A Nanobody on the Helical Face of an L7ae-like Protein

At the centre of this binding site a proline sits on a helix, with leucines close by. It offers no charge and no side-chain hydrogen bond, only a rigid, greasy surface, and four residues of the starting binder rest against it. The target is the 50S ribosomal protein L7ae-like protein from Oscillospiraceae, and the binder is a nanobody. All structures and all changes in binding described here are computed; nothing was measured in a laboratory.

Target sequence: MEDTHSLHPRVTGLRQTQKAVAKGLAARVYLACDADPALTEPLAQLCRQAGIPVEQGITMSRLGQACRIDVGCAAAAELKPQ
Starting nanobody: QVQLVESGGGLVQAGGSLRLSCAASGSTDSIFVMGWYRQAPGKERELVAAILVLGGVTYYADSVKGRFTISRDNAKNTVYLQMNSLKPEDTAVYYCAAGNDDSVTPYWGQGTQVTVSS

Co-folded model of the target and the binder:
Amino acid sequence: MEDTHSLHPRVTGLRQTQKAVAKGLAARVYLACDADPALTEPLAQLCRQAGIPVEQGITMSRLGQACRIDVGCAAAAELKPQ
Amino acid sequence: QVQLVESGGGLVQAGGSLRLSCAASGSTDSIFVMGWYRQAPGKERELVAAILVLGGVTYYADSVKGRFTISRDNAKNTVYLQMNSLKPEDTAVYYCAAGNDDSVTPYWGQGTQVTVSS
């Protein structure tokens, strides 16, 4: 699951990422390291409970660029195939 | 716009208990997380506890695990912090916080003072 431009869909934003994780649809989650912990720490805990890999070394600016949006992004999820 | 109103602060003896409430009003449909910060004199504000609206997953700072419990009323946009086995080190202004939409900055209440005497 290393090919980010190939075949898997994604969602962006804290609320959409939380929904994907809660529904068992998330394969990997990114949480911005410079976002407020009140926003990201409970979602990180949810991911740990669900066994979902989390990357937390990315800034909001870089995550937004990786998701091809013009604004900073505090969270995103890569979704499972199908 | 989200408005947060804290209540339940006060003076309590060490070893005692206190329950804080935070009611959210305004544009509350998009709130996905609520929680509590505290700030003691001369210290920076620290995250104490938080709860996700969907699923109820909780987070606690290590300093309060086992003593504090965050909960949310399913029918209301109200979050509670039950604080047991209080210590003088818990003395602080406690602030309610909420994440709304995909905002990267929480909304804040005005704070409620908790003072734990020995």

Numbering runs sequentially along each chain as shown, not by an antibody scheme. The central proline is the target's P42, touched by the binder's V33, A50, L52 and Y59. Around it lie the target's L39, L43 and L46, while R15, Q18, D36, E41 and Q45 supply polarity and charge. The starting nanobody is the first reference, and each candidate changes the reference of the moment.

The first candidate carries two mutations, L52→R in CDR2 and G99→F in CDR3. In the reference, L52 packs against the target's Q18, P42 and L46, while G99 only grazes L39. Seemingly, the variant's predicted affinity for the target is far lower than that of the reference, which stands. Neither new residue settles into a reliable modelled position. A charge among greasy neighbours and a bulky ring in place of glycine are both plausible causes, and the pair cannot be separated.

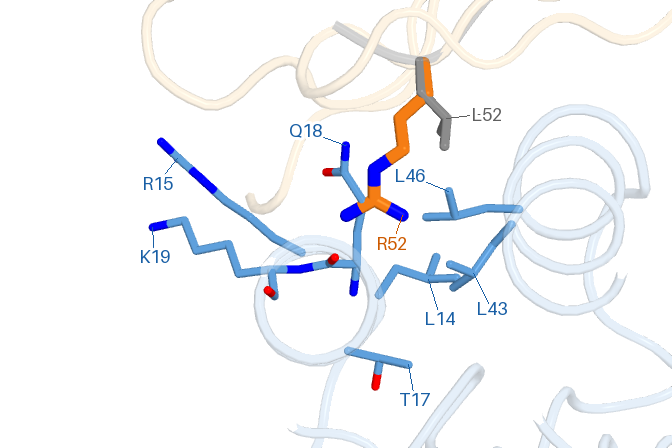
L52→R laid onto the earlier design's pose, near the target's Q18, P42 and L46, with the old side chain gray, the new one orange and the target's residues blue. Dashes in these pictures mark polar contacts in a single prediction; the text goes by what most predictions agree on, which may be fewer bonds.

The next candidate tests Y59→K, also in CDR2. Y59 lies against the target's E41 and P42. Set against the reference, the variant is predicted to be far inferior in binding, and the reference is kept. The model gives K59 no dependable placement. Lysine could in principle attract E41, but it has no aromatic ring to lay on P42, which probably matters more.

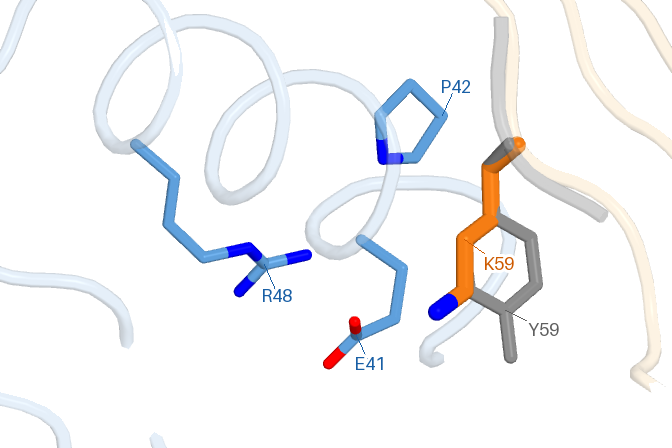
Y59→K beside the target's E41, P42 and R48.

In CDR1, V33→I adds a single carbon to a side chain that packs on the target's L39 and P42. Carrying this mutation, the complex is predicted to be less stable than the reference, which is retained. The pose around I33 is uncertain. The likeliest reading is that this spot is too snug for a larger side chain.

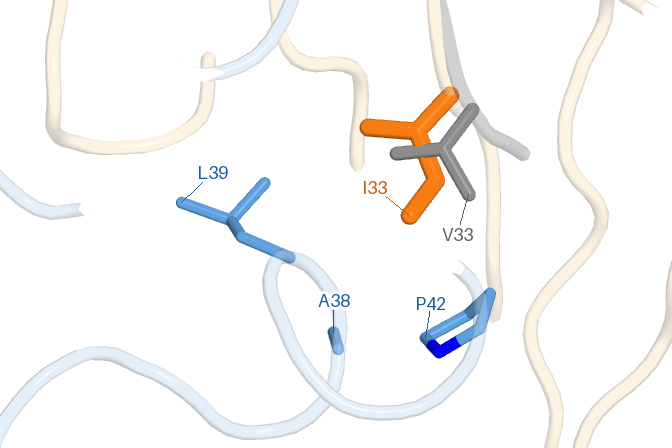
V33→I beside the target's A38, L39 and P42.

V53→P alters a CDR2 residue that makes only slight contact with the target's Q18. Built from the reference, this candidate is the weaker binder by prediction, so the mutation is dropped. No trustworthy position emerges for P53. With so little contact to lose, the harm may come from proline's rigidity within the loop.

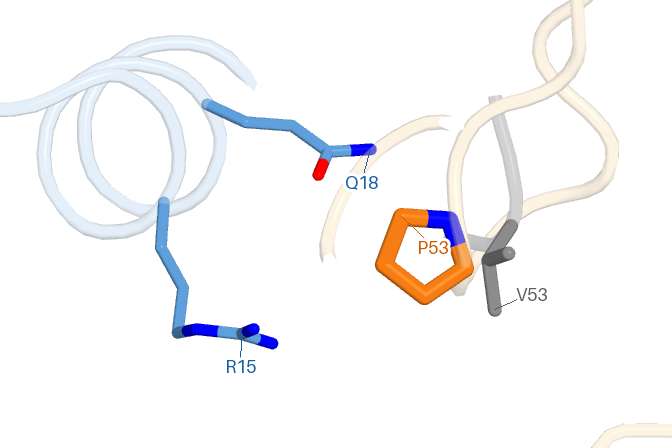
V53→P beside the target's R15 and Q18.

Two mutations come together in the following candidate: I31→L in CDR1 and D101→E in CDR3. I31 has no steady contact with the target, and D101 comes only marginally near R15. The binder with both mutations is predicted to outbind the reference, and it becomes the new reference. The backbone of L31 now hydrogen-bonds to R15, and E101 packs on R15 and forms a salt bridge with it. Glutamate's extra length probably helps it meet the arginine, though the two mutations were not tested apart. Elsewhere, F32 gains L43, while V33 loses P42 and L52 loses L46.

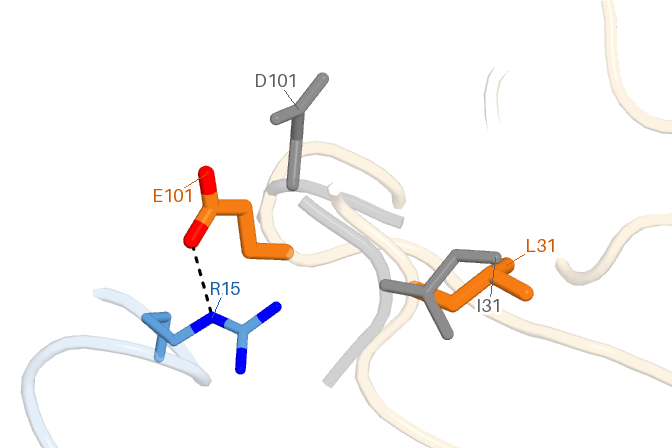
I31→L and D101→E beside the target's R15.

D29→Q in CDR1 is paired with V57→R in CDR2. D29 has no steady partner on the target; V57 packs on Q45 and L46. Seemingly, this variant's predicted affinity is far lower than the reference's, and the reference stands. Neither replacement is placed with confidence. A long, charged arginine is a poor substitute for valine beside L46, but D29→Q may contribute too.

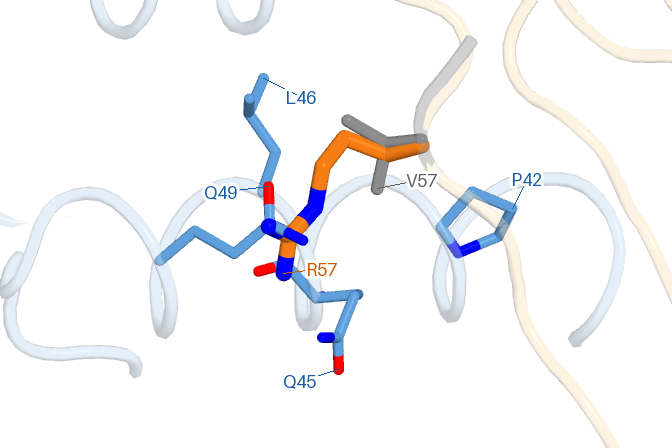
V57→R laid onto the earlier design's pose, near the target's P42, Q45, L46 and Q49.

F32→L concerns the CDR1 phenylalanine, which covers the target's L14, R15, Q18 and L43. Set against the reference, the variant is predicted to be far inferior, and the mutation is not kept. L32 has no clear modelled position. Leucine is still greasy, so the missing aromatic ring is the probable loss.

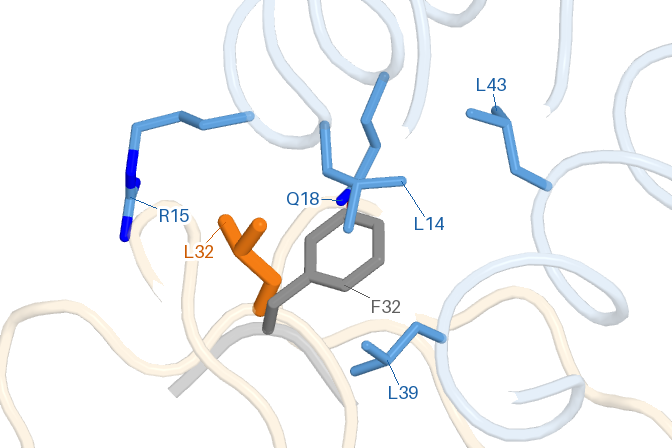
F32→L beside the target's L14, R15, Q18, L39 and L43.

Another CDR2 pair follows, L52→P and V57→I. L52 packs on the target's Q18 and P42, and V57 on Q45 and L46. Carrying both, the complex is predicted to be far less stable than the reference, which remains. Neither residue's placement can be relied on. Proline is smaller and more rigid than leucine, a likely handicap at position 52, but the share due to V57→I is unknown.

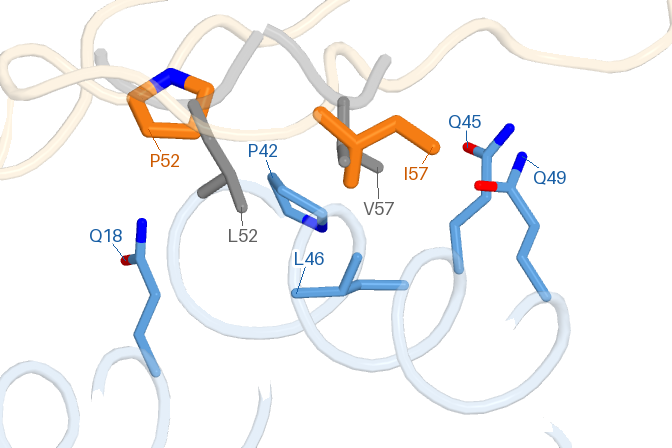
L52→P and V57→I beside the target's Q18, P42, Q45, L46 and Q49.

The same loop next receives L54→I and V57→T. The backbone of L54 hydrogen-bonds to the target's Q18, and V57 still packs on Q45 and L46. Built from the reference, this candidate is the stronger binder by prediction, and both mutations are carried forward. I54 keeps the backbone hydrogen bond and adds packing on R15, while T57 holds the same two neighbours as valine did. Threonine's hydroxyl may suit the polar Q45, though the gain cannot be assigned to either mutation.

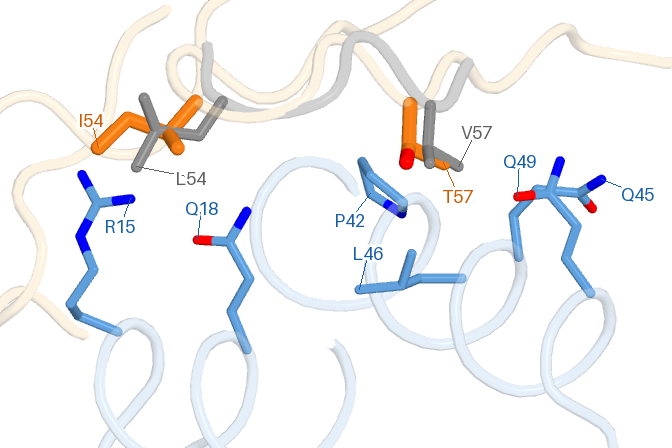
L54→I and V57→T beside the target's R15, Q18, P42, Q45, L46 and Q49.

In CDR3, E101→M comes with S103→T. E101 packs on and forms a salt bridge with the target's R15; S103 only skims L14 and L39. The binder with both mutations is predicted to underperform the reference by a wide margin, so the reference stays. M101 still packs on R15 but cannot form the salt bridge, and I54 loses its own packing there. The lost charge pairing is the likely cause, since T103 sits much as serine did.

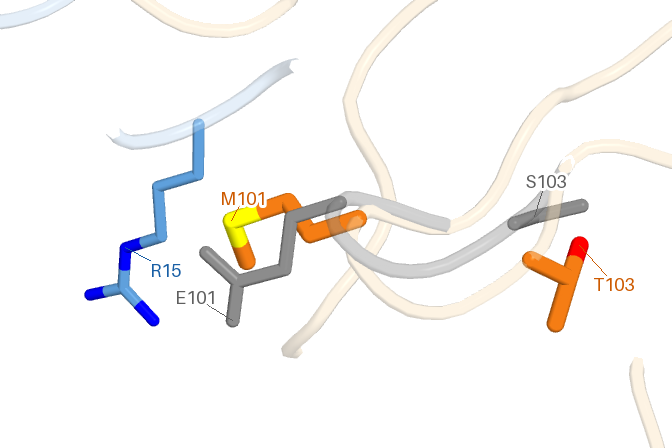
E101→M and S103→T near the target's R15.

V33→L and G99→N are tried together. V33 packs on the target's L39, and G99 lies at the edge of the same leucine. Seemingly, the variant's predicted affinity is far lower than the reference's, and neither mutation is adopted. The modelled positions are unreliable at both sites. Both new side chains are larger, so crowding is a fair inference, without telling which is worse.

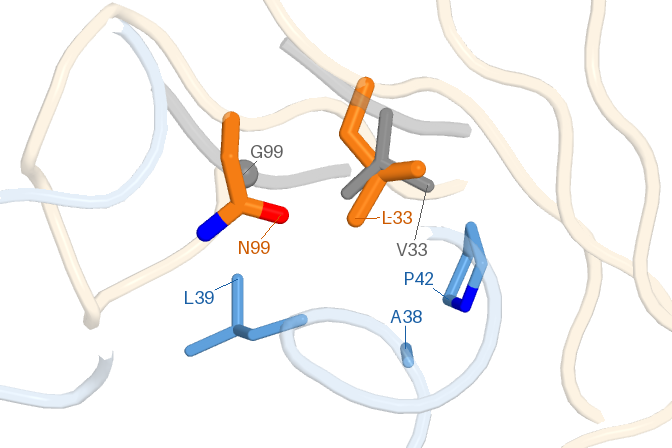
V33→L and G99→N beside the target's A38, L39 and P42.

V104→T in CDR3 replaces a residue packed on the target's M60. Set against the reference, the variant is predicted to be about indistinguishable in binding, and the reference is unchanged. T104 packs on M60 as well. The two side chains are nearly the same size, which probably explains the tolerance.

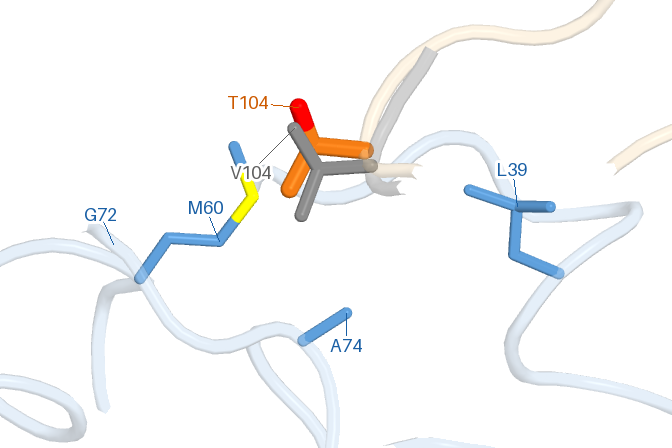
V104→T beside the target's L39, M60, G72 and A74.

P106→L is a single mutation near the end of CDR3, where the proline packs on the target's D36. Carrying it, the complex is predicted to be far more stable than the reference, and it becomes the new reference. L106 touches D36, A38 and L39. Some contacts are lost: V33 to L39, Y37's hydrogen bond to D36, and A50 to P42. The longer, greasy leucine probably repays them by covering A38 and L39.

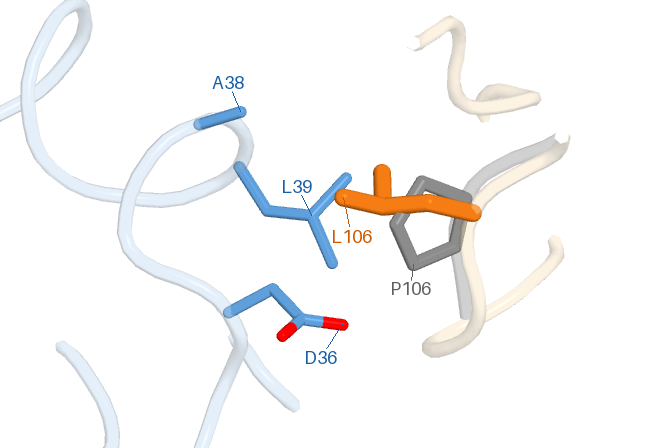
P106→L beside the target's D36, A38 and L39.

Y59→F, in CDR2, is joined by N100→A in CDR3. Y59 packs on the target's E41 and P42; N100 has only a fleeting contact with L14. Built from the reference, this candidate is predicted to be neither clearly stronger nor weaker, and the reference is retained. F59 and A100 keep the same neighbours. The tyrosine's hydroxyl seems to add little, with the ring doing the work.

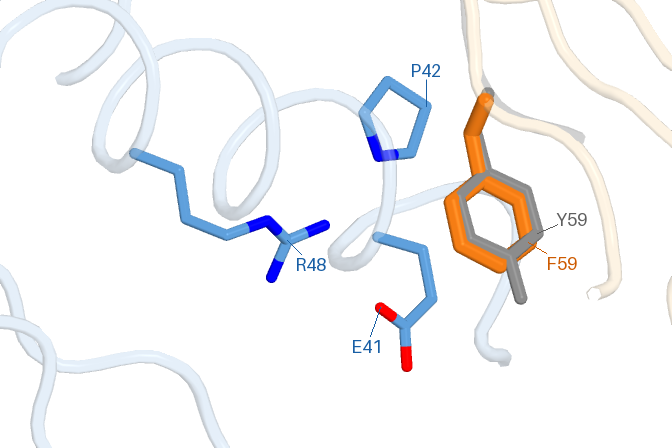
Y59→F beside the target's E41, P42 and R48.

G99→D stands alone at the CDR3 glycine that brushes the target's L39. The binder with this mutation is predicted to underperform the reference greatly, and the reference holds. D99 has no settled pose. A larger, charged side chain is likely unwelcome so near a leucine.

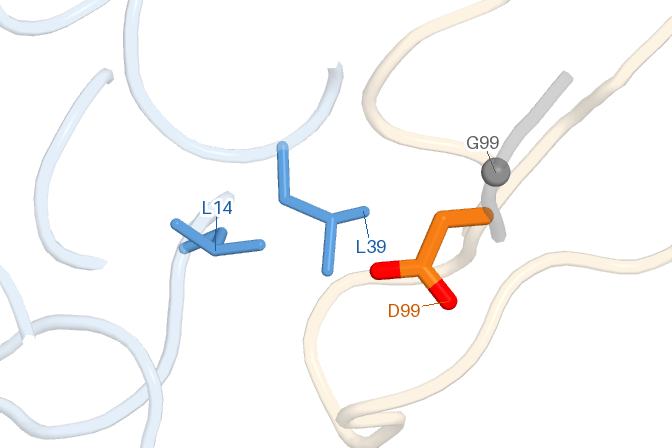
G99→D beside the target's L14 and L39.

L52→E returns to the CDR2 leucine that packs on the target's Q18 and P42. Seemingly, the variant's predicted affinity is lower than the reference's, and leucine is kept. E52 still touches P42 but not Q18. V33 regains L39, and A50 and T57 gain P42, yet F32 loses L43 and I54 loses its backbone hydrogen bond to Q18. A negative charge against proline is probably a poor exchange for a greasy side chain.

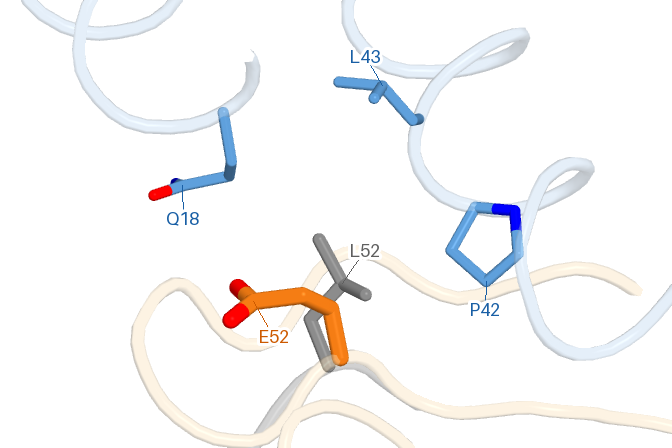
L52→E beside the target's Q18, P42 and L43.

T57→V in CDR2 and L106→Y in CDR3 are changed together. T57 packs on the target's Q45 and L46, and L106 on D36, A38 and L39. Set against the reference, the variant is predicted to be far inferior, and neither mutation is kept. V57 gains P42, but Y106 loses A38. Y37 exchanges its hydrogen bond to the backbone of A38 for one to D36, F32 gains L39, L47 loses E41, and E101 no longer packs on R15. The bulkier, more polar tyrosine may fit A38 poorly, but the contacts do not show which mutation does the damage.

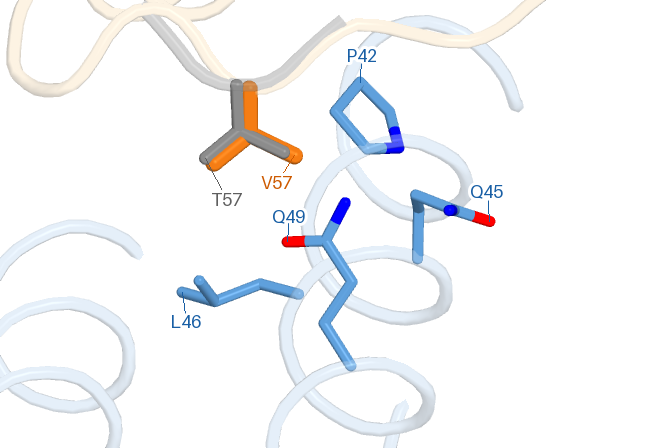
T57→V beside the target's P42, Q45, L46 and Q49.

F32→V puts a smaller side chain where the phenylalanine packs on the target's L14, R15, Q18 and L43. Carrying it, the complex is predicted to be less stable than the reference, which is kept. V32 touches only L14 and R15; A50 gains P42, and I54 loses R15. The missing ring again offers the simplest reason, though the contacts do not explain why the drop is smaller than with leucine.

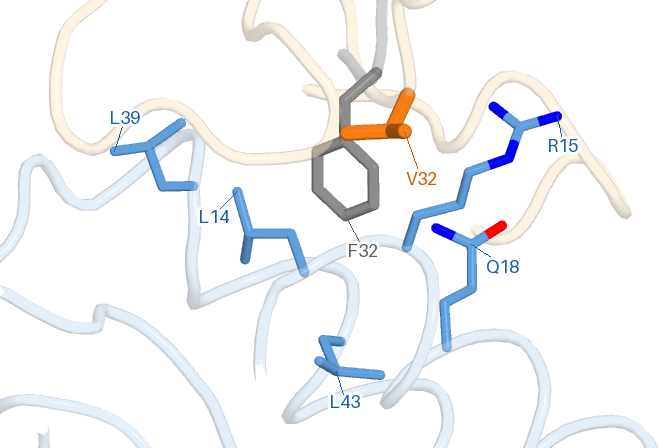
F32→V beside the target's L14, R15, Q18, L39 and L43.

G99→S makes a modest change at the glycine beside the target's L39. Built from the reference, this candidate is predicted to be about equal in strength, and the reference does not change. S99 grazes L39 as glycine did, and the binder's Y37 gains packing on the target's P37. Serine is probably small enough to be accommodated.

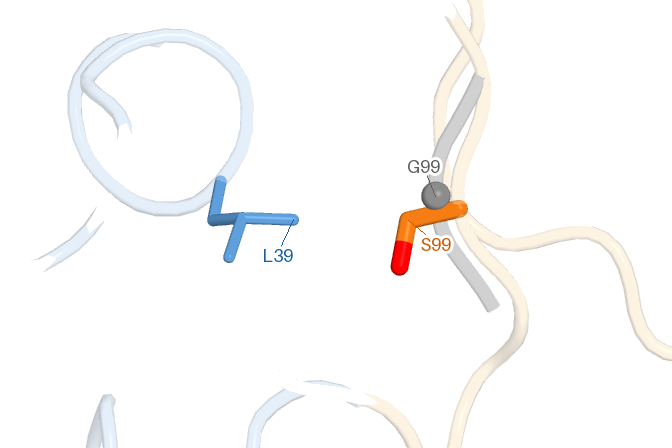
G99→S beside the target's L39.

The best design overall is therefore the one completed by P106→L. It also carries I31→L, L54→I, V57→T and D101→E, and it is predicted to bind far more strongly than the starting nanobody.

Final nanobody: QVQLVESGGGLVQAGGSLRLSCAASGSTDSLFVMGWYRQAPGKERELVAAILVIGGTTYYADSVKGRFTISRDNAKNTVYLQMNSLKPEDTAVYYCAAGNEDSVTLYWGQGTQVTVSS

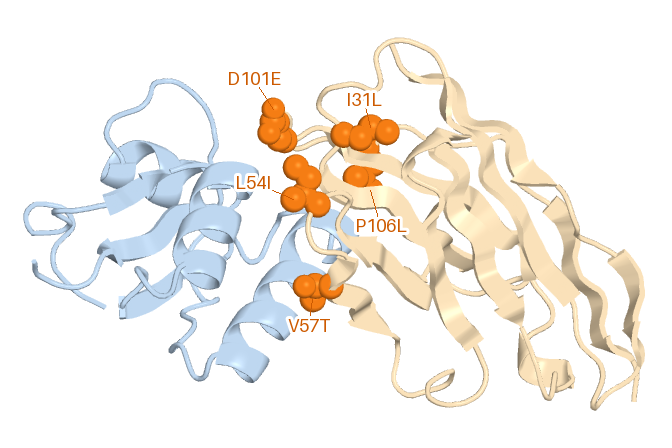
The whole final complex, with the target pale blue, the binder pale orange and the side chains that differ from the start shown as orange spheres.

The predictions favor a binder that covers the target's greasy helical surface closely and answers its arginine with an acid. Position 106 shows the clearest single gain: leucine, reaching A38 and L39, is preferred to proline, and tyrosine fares badly, though only in a paired test. Position 32 wants phenylalanine, since neither leucine nor valine replaces it. Position 59 wants an aromatic ring on P42 and E41; lysine fails, and phenylalanine appears to serve as well as tyrosine, with the caveat of its partner mutation. Position 52 wants leucine: glutamate is worse alone, and arginine and proline are worse in pairs.

Opposite R15, glutamate at 101 looks valuable, although both its arrival and its loss came with other mutations. Threonine at 57 and isoleucine at 54 belong to a favorable pair whose shares are unresolved. Position 104 accepts valine or threonine. What to avoid is bulk where the fit is close: position 33 is best left as valine, and position 99 tolerates glycine or serine but not aspartate. Proline at 53 is also best avoided.